The target is a VRR-NUC domain-containing protein: MSWATLETSLNAPPRFFVQPPDGRKDWTEEARQIAFFSALTRFGRGVVAYHPKNEGNHNYARAKRNGVRAGVFDIRVDAERPLSAVIELKGYTKAGRAGALSQAQIDYGNAMLDLGWLTACFFDPYDALDWLRGNGFPIALFARAA

The starting antibody Fv, numbered sequentially along each chain: VH: QVQLQQSGAELVKPGASVKLSCKASGYTFTFYNIYWVKQRPGQGLEWIGEIDPEDGLTNFNEKFKSKATLTVDKSSSTAYMQLSSLTSEDSAVYYCTRNRLFKYWGQGTLVTVSA VL: DIQMTQSPASLSVSVGETVTITCRASENTAKVIAWYQQKQGKSPQLLVYAAMNLADGVPSRFSGSGSGTQYSLKINSLQSEDFGSYYCQHLNQLHLTFGGGTKLEIK

Co-folded model of the target and the binder:
């Protein structure tokens, strides 16, 4: 095993599902998150979902001491055991660039996958809901918003 | 504890209809869809359809859309499947299950279609 | 509709052997794959969900793997209680499809 092979493994690619960009440049990441939580509120049953607060505020060292971690995914969903998931939603910037996973996000997602959490990255919030439903989360069948 | 208790075996003639039941207990009945699965003797599993007990909304495998009718009775926490125009192809064990992770299964109902 | 092609259809093996069962989907499943075991005369039992997660109480000799369109269930060091039939399953928003099944017989 070469040194280069060991160094390459330190920047591991995502081992969880990553949806390709969907080309809908009019949808920001925030708008996609709002759509996801709105639909989950309407169609979810026996699920608890939230956006973990991980935004630092004024002092990096203080934020780190308070348990703020780089790369935490935008969405956490829990249902009847063993159903727990973390989902990163991506959108487009005002300049029209598709969001991408940072290495911190890849490392977080791979770690959560290794801990047995359902883990994925989506652009389309309704595809994320379908993914949860397919994995057994109690989510009613829904029609997609236009 | 979650239980799905199915009705007893049926011996029916070709052309008749039969109505199978699946009584749920141990959880909030309206939170989880009920799914129906067919298994012919010595053969694999086929999904028939699902019903949302809250509003009665159904979703079917196209193969079974004209064969099966799914209903629920919220007051008794019971799901029903009616099979119509029975043929020998309908002789099978029929299971009900709860939600898409099929952790909880009924014990199955044998339907035998015989002249 | 997604088609699920499961292989082999049957397998005769001895206790202690390692078995691999495969399931191929007609399109990408985003790892929404479950595996079930069915013993003679019993209802199916969940083994694996989300392609690689073991259900509670499933022995560690079972493992699931795969991505995209190709998935596998592996049984290391087969035990006598492992005989029966095995099914893969995929779900999308509207449809649920089982593989054709694999009958595992202990030689």

All structures and outcomes here are computed predictions, untested by experiment.

Q: VH Phe31 rests against target Arg45 and Gly46. What would you expect if VH p.Phe31Gly were applied?

A: Expect weaker binding, likely, so the starting design stays. Glycine only grazes target Arg45 and Pro138, which suggests that covering the Arg45 loop takes a side chain.

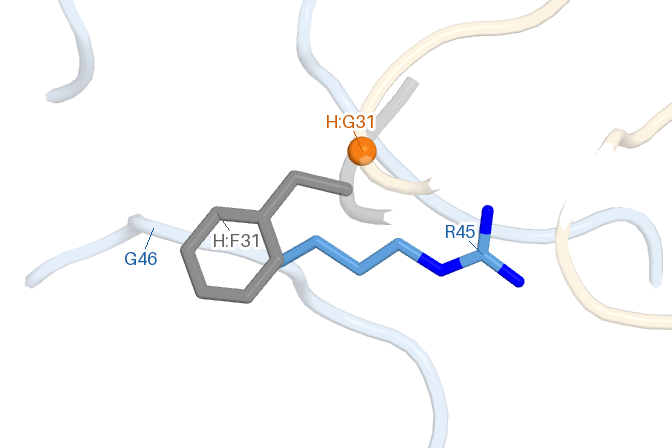
VH p.Phe31Gly, with the old side chain in gray, the new residue in orange, and target Arg45 and Gly46 in blue. Here and below, any dashes link polar atoms that lie close in one sampled model; the text counts only contacts that most of the models share.

Q: VL Asn53 hydrogen-bonds to the backbone of target Gly116. How would you describe the impact of VL p.Asn53Phe on binding?

A: Positive, by prediction, making this the best design so far. The ring lies against target Leu113, Gly116, Trp117 and Leu118, and burying this greasy patch probably outweighs the lost bond. Elsewhere, VH Tyr35 gains a hydrogen bond to target Arg133, while VL Gln93 lets go of target Asp130 and Arg133.

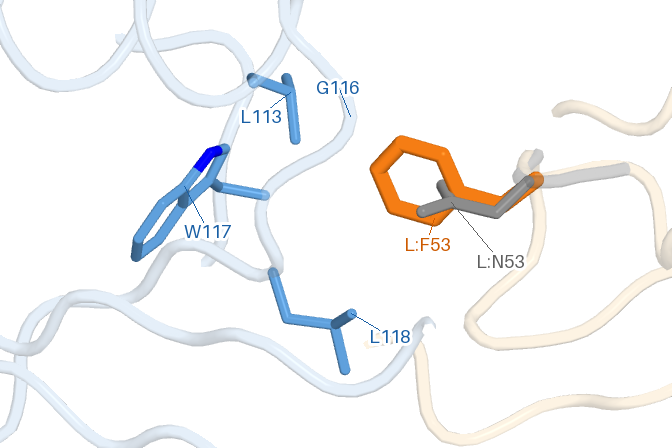
VL p.Asn53Phe with target Leu113, Gly116, Trp117 and Leu118.

Q: VL Asn28 only brushes target Phe17. VL p.Asn28Phe: keep or toss?

A: Toss; predicted binding worsens. The two phenylalanines meet and VL Gln93 regains target Asp130, but VH Arg100 loses a hydrogen bond to the backbone of target Arg81. These contacts do not clearly explain the decline.

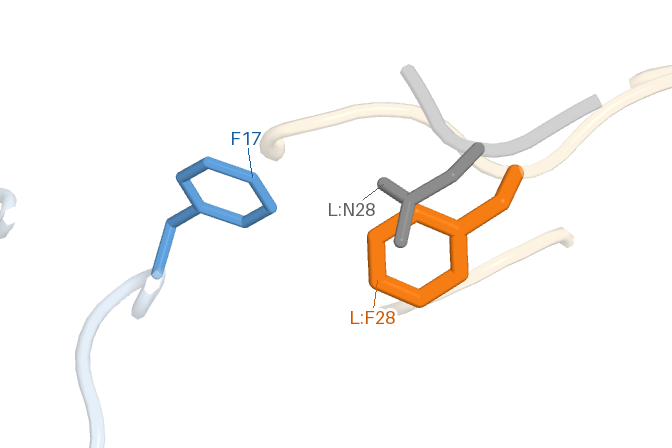
VL p.Asn28Phe beside target Phe17.

Q: VH Asp52 forms a salt bridge with target Arg45, VH Arg100 pairs with target Glu80 and the Arg81 backbone, and VL Tyr49 leans on target Pro82. Are VH p.Asp52Trp, VH p.Arg100Tyr and VL p.Tyr49Val tolerated together?

A: No, predicted affinity falls sharply, and the set is dropped. Tryptophan contacts target Arg45, Ile139 and Ala140; tyrosine touches target Leu83 and bonds to the Glu80 and Arg81 backbones; valine merely skims target Asn135. Both salt bridges vanish, as does one between VH Arg98 and target Glu80. Lost charge pairing may contribute, but no edit can be singled out.

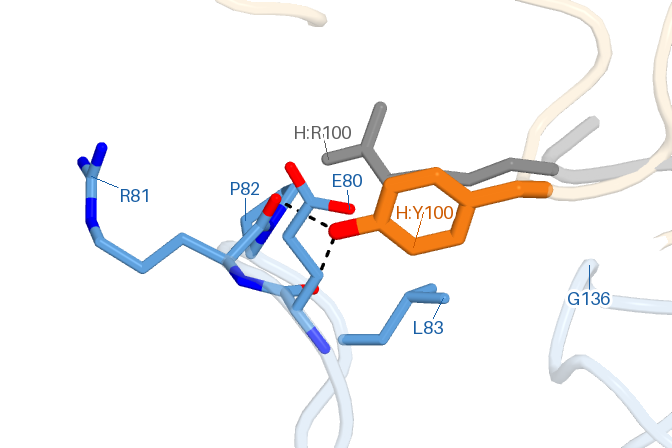
VH p.Arg100Tyr with target Glu80, Arg81, Pro82, Leu83 and Gly136.

Q: VH Asn99 now sits loosely by target Arg133 and the loop from Gly136 to Ile139. What would you expect from VH p.Asn99Gln?

A: Expect stronger binding, probably; the edit is carried forward. Glutamine settles against target Gly136 and hydrogen-bonds to its backbone, plausibly thanks to its extra reach. VH Arg100 and VL Tyr49 gain packing, although VH Tyr32, Tyr35 and Glu50 lose polar contacts.

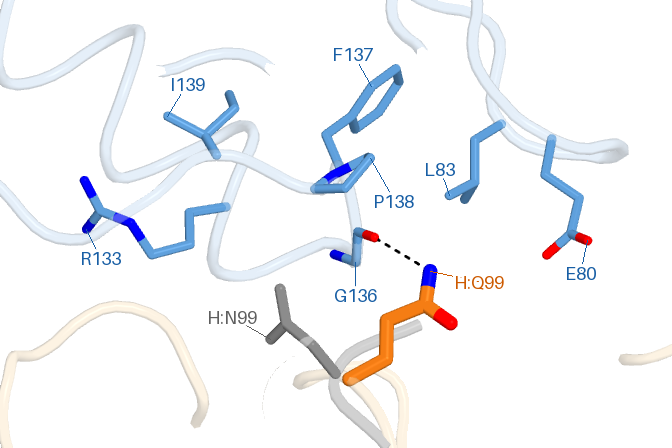
VH p.Asn99Gln with target Glu80, Leu83, Arg133 and Gly136 through Ile139.

Q: VH Arg100 presses on target Arg133 and Gly134, VL Lys31 touches target Phe16 and bonds to the Arg15 backbone, and VL Leu91 covers target Gly134. How would you describe the joint impact of VH p.Arg100Gly, VL p.Lys31Asn and VL p.Leu91Asn?

A: Positive for computed binding, so all three join the best design so far. VH Gly100 and VL Asn31 make only faint contact, while VL Asn91 still covers target Gly134. VH Glu50 regains a salt bridge with target Arg133, VH Tyr32 bonds to target Glu80, and VH Leu57 reaches target Leu141. VH Gln99 shifts its bond to target Ile139. Removing a bulky positive residue beside target Arg133 may help, though the trial does not isolate that edit.

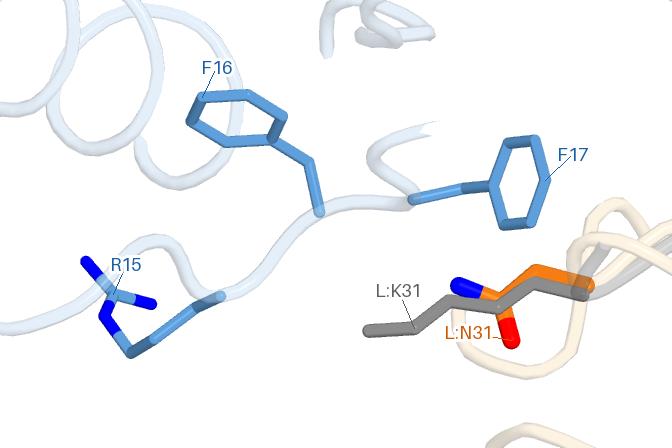
VL p.Lys31Asn with target Arg15, Phe16 and Phe17.

Q: VL Met52 lies against target Leu113. VL p.Met52Gln: keep or toss?

A: Either. Predicted binding is about the same, and methionine stays. Glutamine reaches the same leucine, so a similar length seems sufficient despite the added polarity.

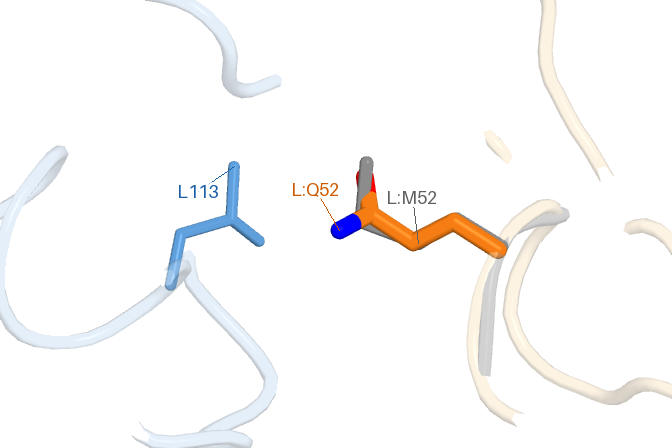
VL p.Met52Gln beside target Leu113.

Q: VH Gln99 bonds to the backbone of target Ile139, VH Gly100 grazes target Gly136, and VL Asp56 forms a salt bridge with target Arg81. Are VH p.Gln99Tyr, VH p.Gly100Tyr and VL p.Asp56Ile tolerated together?

A: No, modelled affinity drops steeply, and none is kept. VH Tyr99 bonds to the target backbone at Arg133 and Gly134, VH Tyr100 does so at Glu80 and Arg81, and isoleucine just brushes target Pro82. The Arg81 bridge goes, and VH Arg98 again loses target Glu80. Two large rings may displace useful contacts, though the blame cannot be divided.

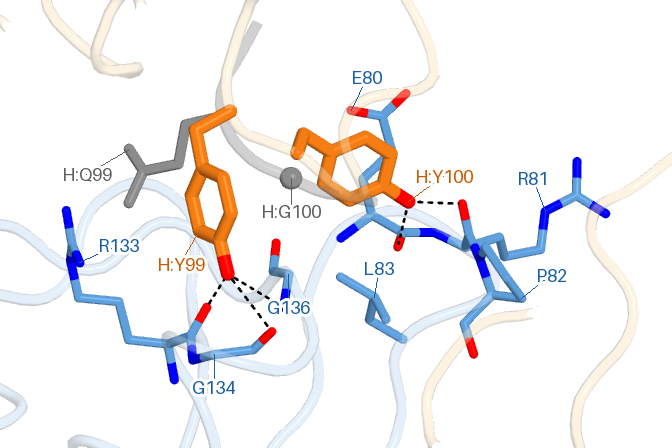
VH p.Gln99Tyr and p.Gly100Tyr with target Glu80 through Leu83, Arg133, Gly134 and Gly136.

Q: VH Thr30 skims target Arg45, VH Gly100 skims target Gly136, and VL Phe53 covers target Leu113, Gly116 and Leu118. What would you expect from VH p.Thr30Pro, VH p.Gly100Ile and VL p.Phe53Tyr together?

A: Expect much weaker binding; the set is discarded. Proline's backbone bonds to target Arg45, isoleucine meets target Arg133 and Gly134, and tyrosine bonds to the target backbone at Leu113 and Trp117. VH Leu101, however, leaves target Pro82 and Leu83. Bulk at VH position 100 is again a suspect, though never tested alone.

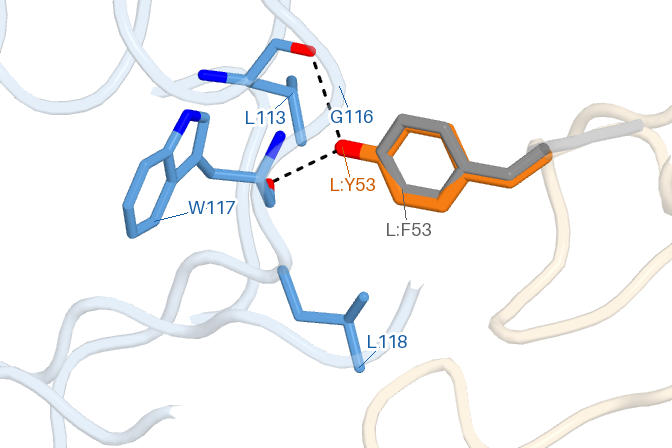
VL p.Phe53Tyr with target Leu113, Gly116, Trp117 and Leu118.

Q: VH Arg98 forms a salt bridge with target Glu80. How would you describe the impact of VH p.Arg98Ser on binding?

A: Negative, by prediction, so arginine stays. Serine finds no lasting contact, VH Gln99 loses its bond to target Ile139, and VH Leu101 and VL Tyr49 slip off target Pro82. The long, charged side chain probably helps seat its neighbours.

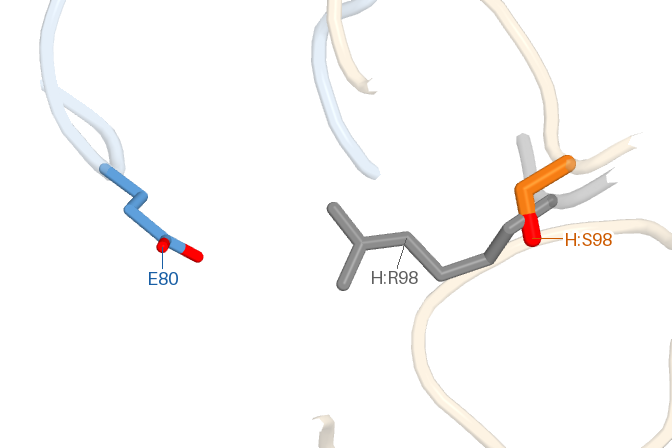
VH p.Arg98Ser beside target Glu80.

Q: VH Thr30 brushes target Arg45, VH Phe31 covers target Arg45 and Gly46, and VL Asp56 pairs with target Arg81. VH p.Thr30Ile, VH p.Phe31Met and VL p.Asp56Ser: keep or toss?

A: Either. Computed binding hardly moves, and the best design so far stands. Isoleucine remains marginal, methionine lies along target Arg45, and serine makes no stable contact. Methionine may substitute for the ring and the bridge may be dispensable, unless opposing effects cancel.

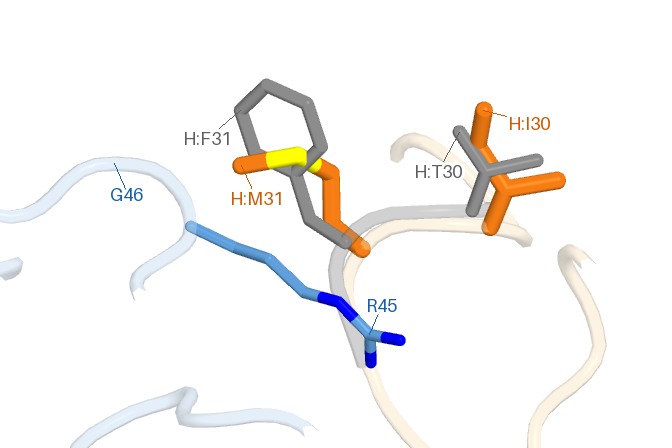
VH p.Phe31Met and p.Thr30Ile with target Arg45 and Gly46.

Q: VH Asp52 and VL Asp56 pair with target Arg45 and Arg81 respectively, and VL Asn91 rests on target Gly134. Are VH p.Asp52Glu, VL p.Asp56Asn and VL p.Asn91Ile tolerated together?

A: Yes, with predicted affinity roughly unchanged, though they are not adopted. Both salt bridges go, and isoleucine keeps the contact with target Gly134. Glutamate instead meets target Ala140 and Leu141, bonding to the latter's backbone, which may compensate.

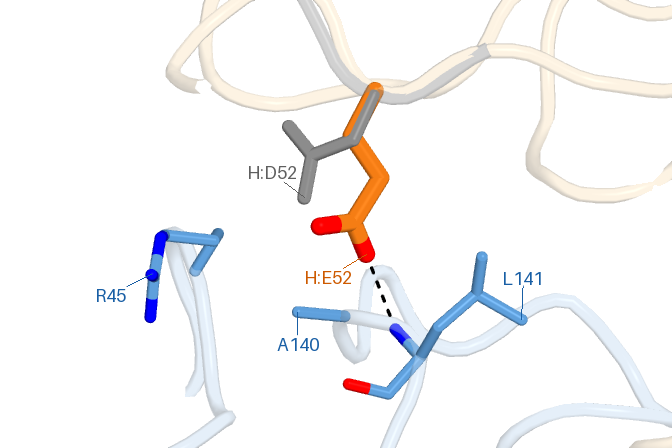
VH p.Asp52Glu with target Arg45, Ala140 and Leu141.

Q: VL Asp56 has its salt bridge to target Arg81. What would you expect from VL p.Asp56Gly alone?

A: Expect roughly unchanged binding; aspartate stays. Glycine has no lasting hold on the target, so this bridge appears to add little, perhaps because water serves the separated charges about as well.

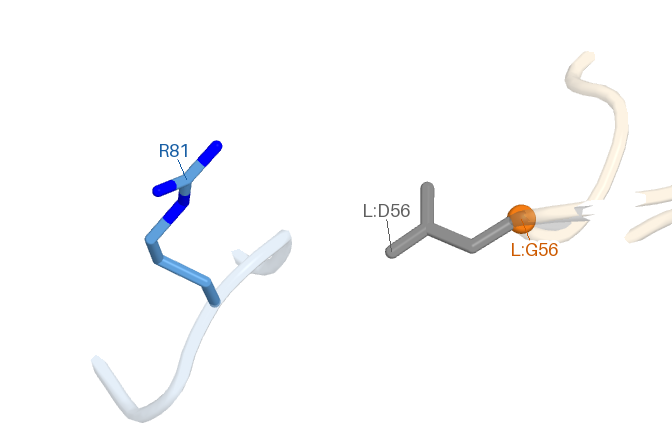
VL p.Asp56Gly beside target Arg81.

Q: VH Phe31 lies over target Arg45 and Gly46. How would you describe the impact of VH p.Phe31His on binding?

A: Negligible, as modelled, and phenylalanine remains. Histidine rests against target Arg45 and adds a backbone hydrogen bond. Taken with glycine and methionine, this suggests that size matters more here than exact chemistry.

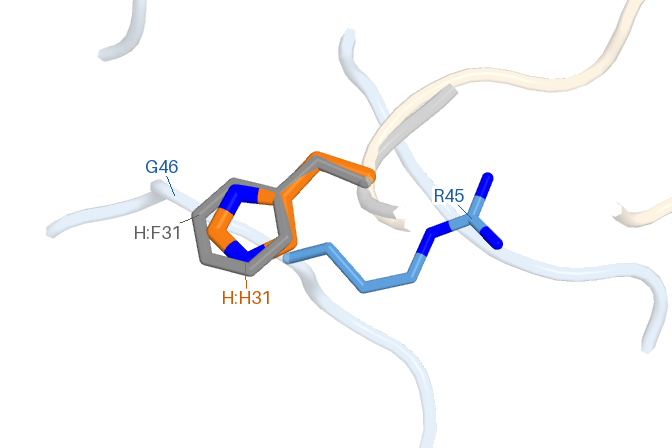
VH p.Phe31His with target Arg45 and Gly46.

Q: VL Asn92 makes glancing contact with target Asp130 and Arg133. VL p.Asn92Gln: keep or toss?

A: Either. Predicted binding is essentially unaffected, so asparagine stays. Glutamine only grazes target Asp130, and neither amide seems to engage that helix enough to matter.

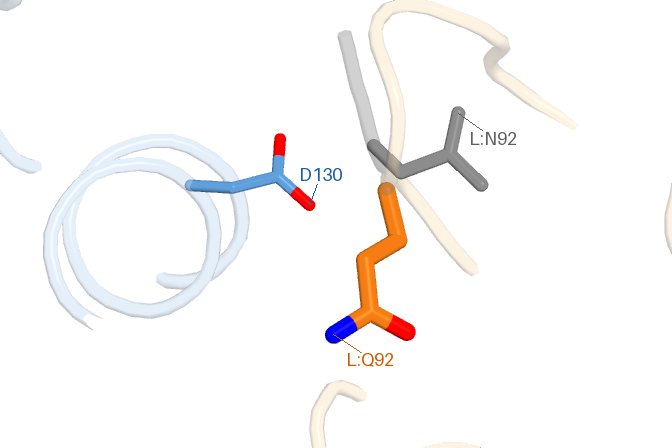
VL p.Asn92Gln beside target Asp130.

Q: VH Tyr35 lightly contacts target Arg133. Is VH p.Tyr35Glu tolerated without loss of affinity?

A: No, predicted affinity falls, and tyrosine is retained. Despite the nearby arginine, glutamate finds no stable target partner. VH Glu50 loses its packing against target Leu141, and VH Gln99 its bond to target Ile139. The ring may support these neighbours in a way a smaller, charged group cannot.

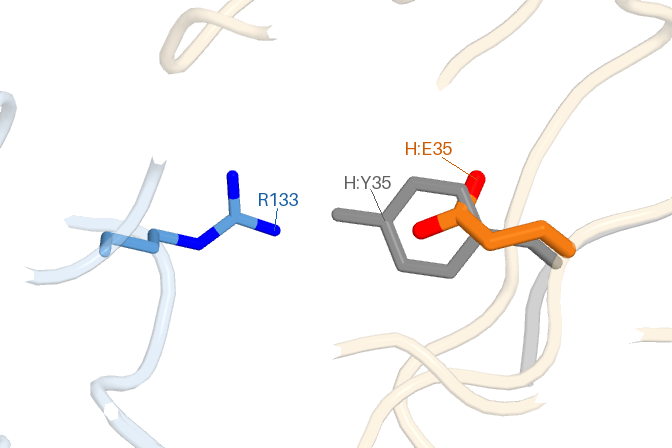
VH p.Tyr35Glu beside target Arg133.

Q: VH Leu57 sits against target Leu141. What would you expect from VH p.Leu57Asp?

A: Expect roughly unchanged binding; leucine stays. Aspartate scarcely reaches target Leu141, and VL Asp56 loses its bridge to target Arg81. Leucine may be dispensable because VH Glu50, VH Asn59 and VL Gln93 also cover target Leu141.

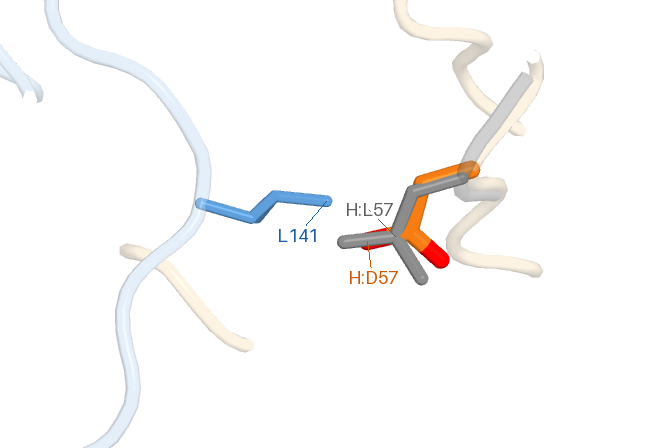
VH p.Leu57Asp beside target Leu141.

The overall best design carries VH p.Asn99Gln and p.Arg100Gly with VL p.Lys31Asn, p.Asn53Phe and p.Leu91Asn. It is predicted to bind far better than the start, with a confidently modelled interface.

Its sequence: VH: QVQLQQSGAELVKPGASVKLSCKASGYTFTFYNIYWVKQRPGQGLEWIGEIDPEDGLTNFNEKFKSKATLTVDKSSSTAYMQLSSLTSEDSAVYYCTRQGLFKYWGQGTLVTVSA VL: DIQMTQSPASLSVSVGETVTITCRASENTANVIAWYQQKQGKSPQLLVYAAMFLADGVPSRFSGSGSGTQYSLKINSLQSEDFGSYYCQHNNQLHLTFGGGTKLEIK

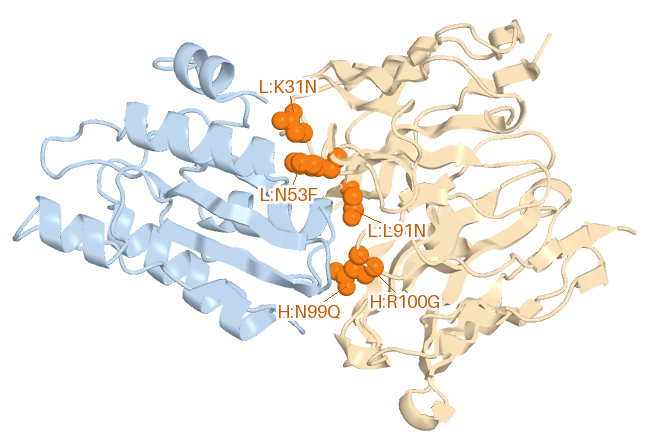
The final complex, with the target in pale blue, the binder in pale orange and side chains that differ from the start as orange spheres.

The predictions favor a hydrophobic ring at VL 53 over target Leu113 and Leu118, arginine at VH 98 opposite target Glu80, and glutamine at VH 99 reaching the backbone of the target's Gly136 to Ile139 loop. They also favor a sizeable side chain at VH 31 against target Arg45, and tyrosine over glutamate at VH 35. Glycine looks preferable at VH 100, although that evidence comes only from combined edits. The final model also pairs VH Glu50 with target Arg133 and sets VH Leu101 against target Pro82 and Leu83, but neither binder position is probed directly.

VL 52, VL 56, VL 92 and VH 57 each accept a substitution with little predicted effect. The predictions argue against stripping the side chain from VH 31, shortening VH 98 to serine, placing phenylalanine at VL 28, and combinations that put tyrosine or isoleucine at VH 100, where new contacts come with the loss of existing ones around target Glu80 to Leu83.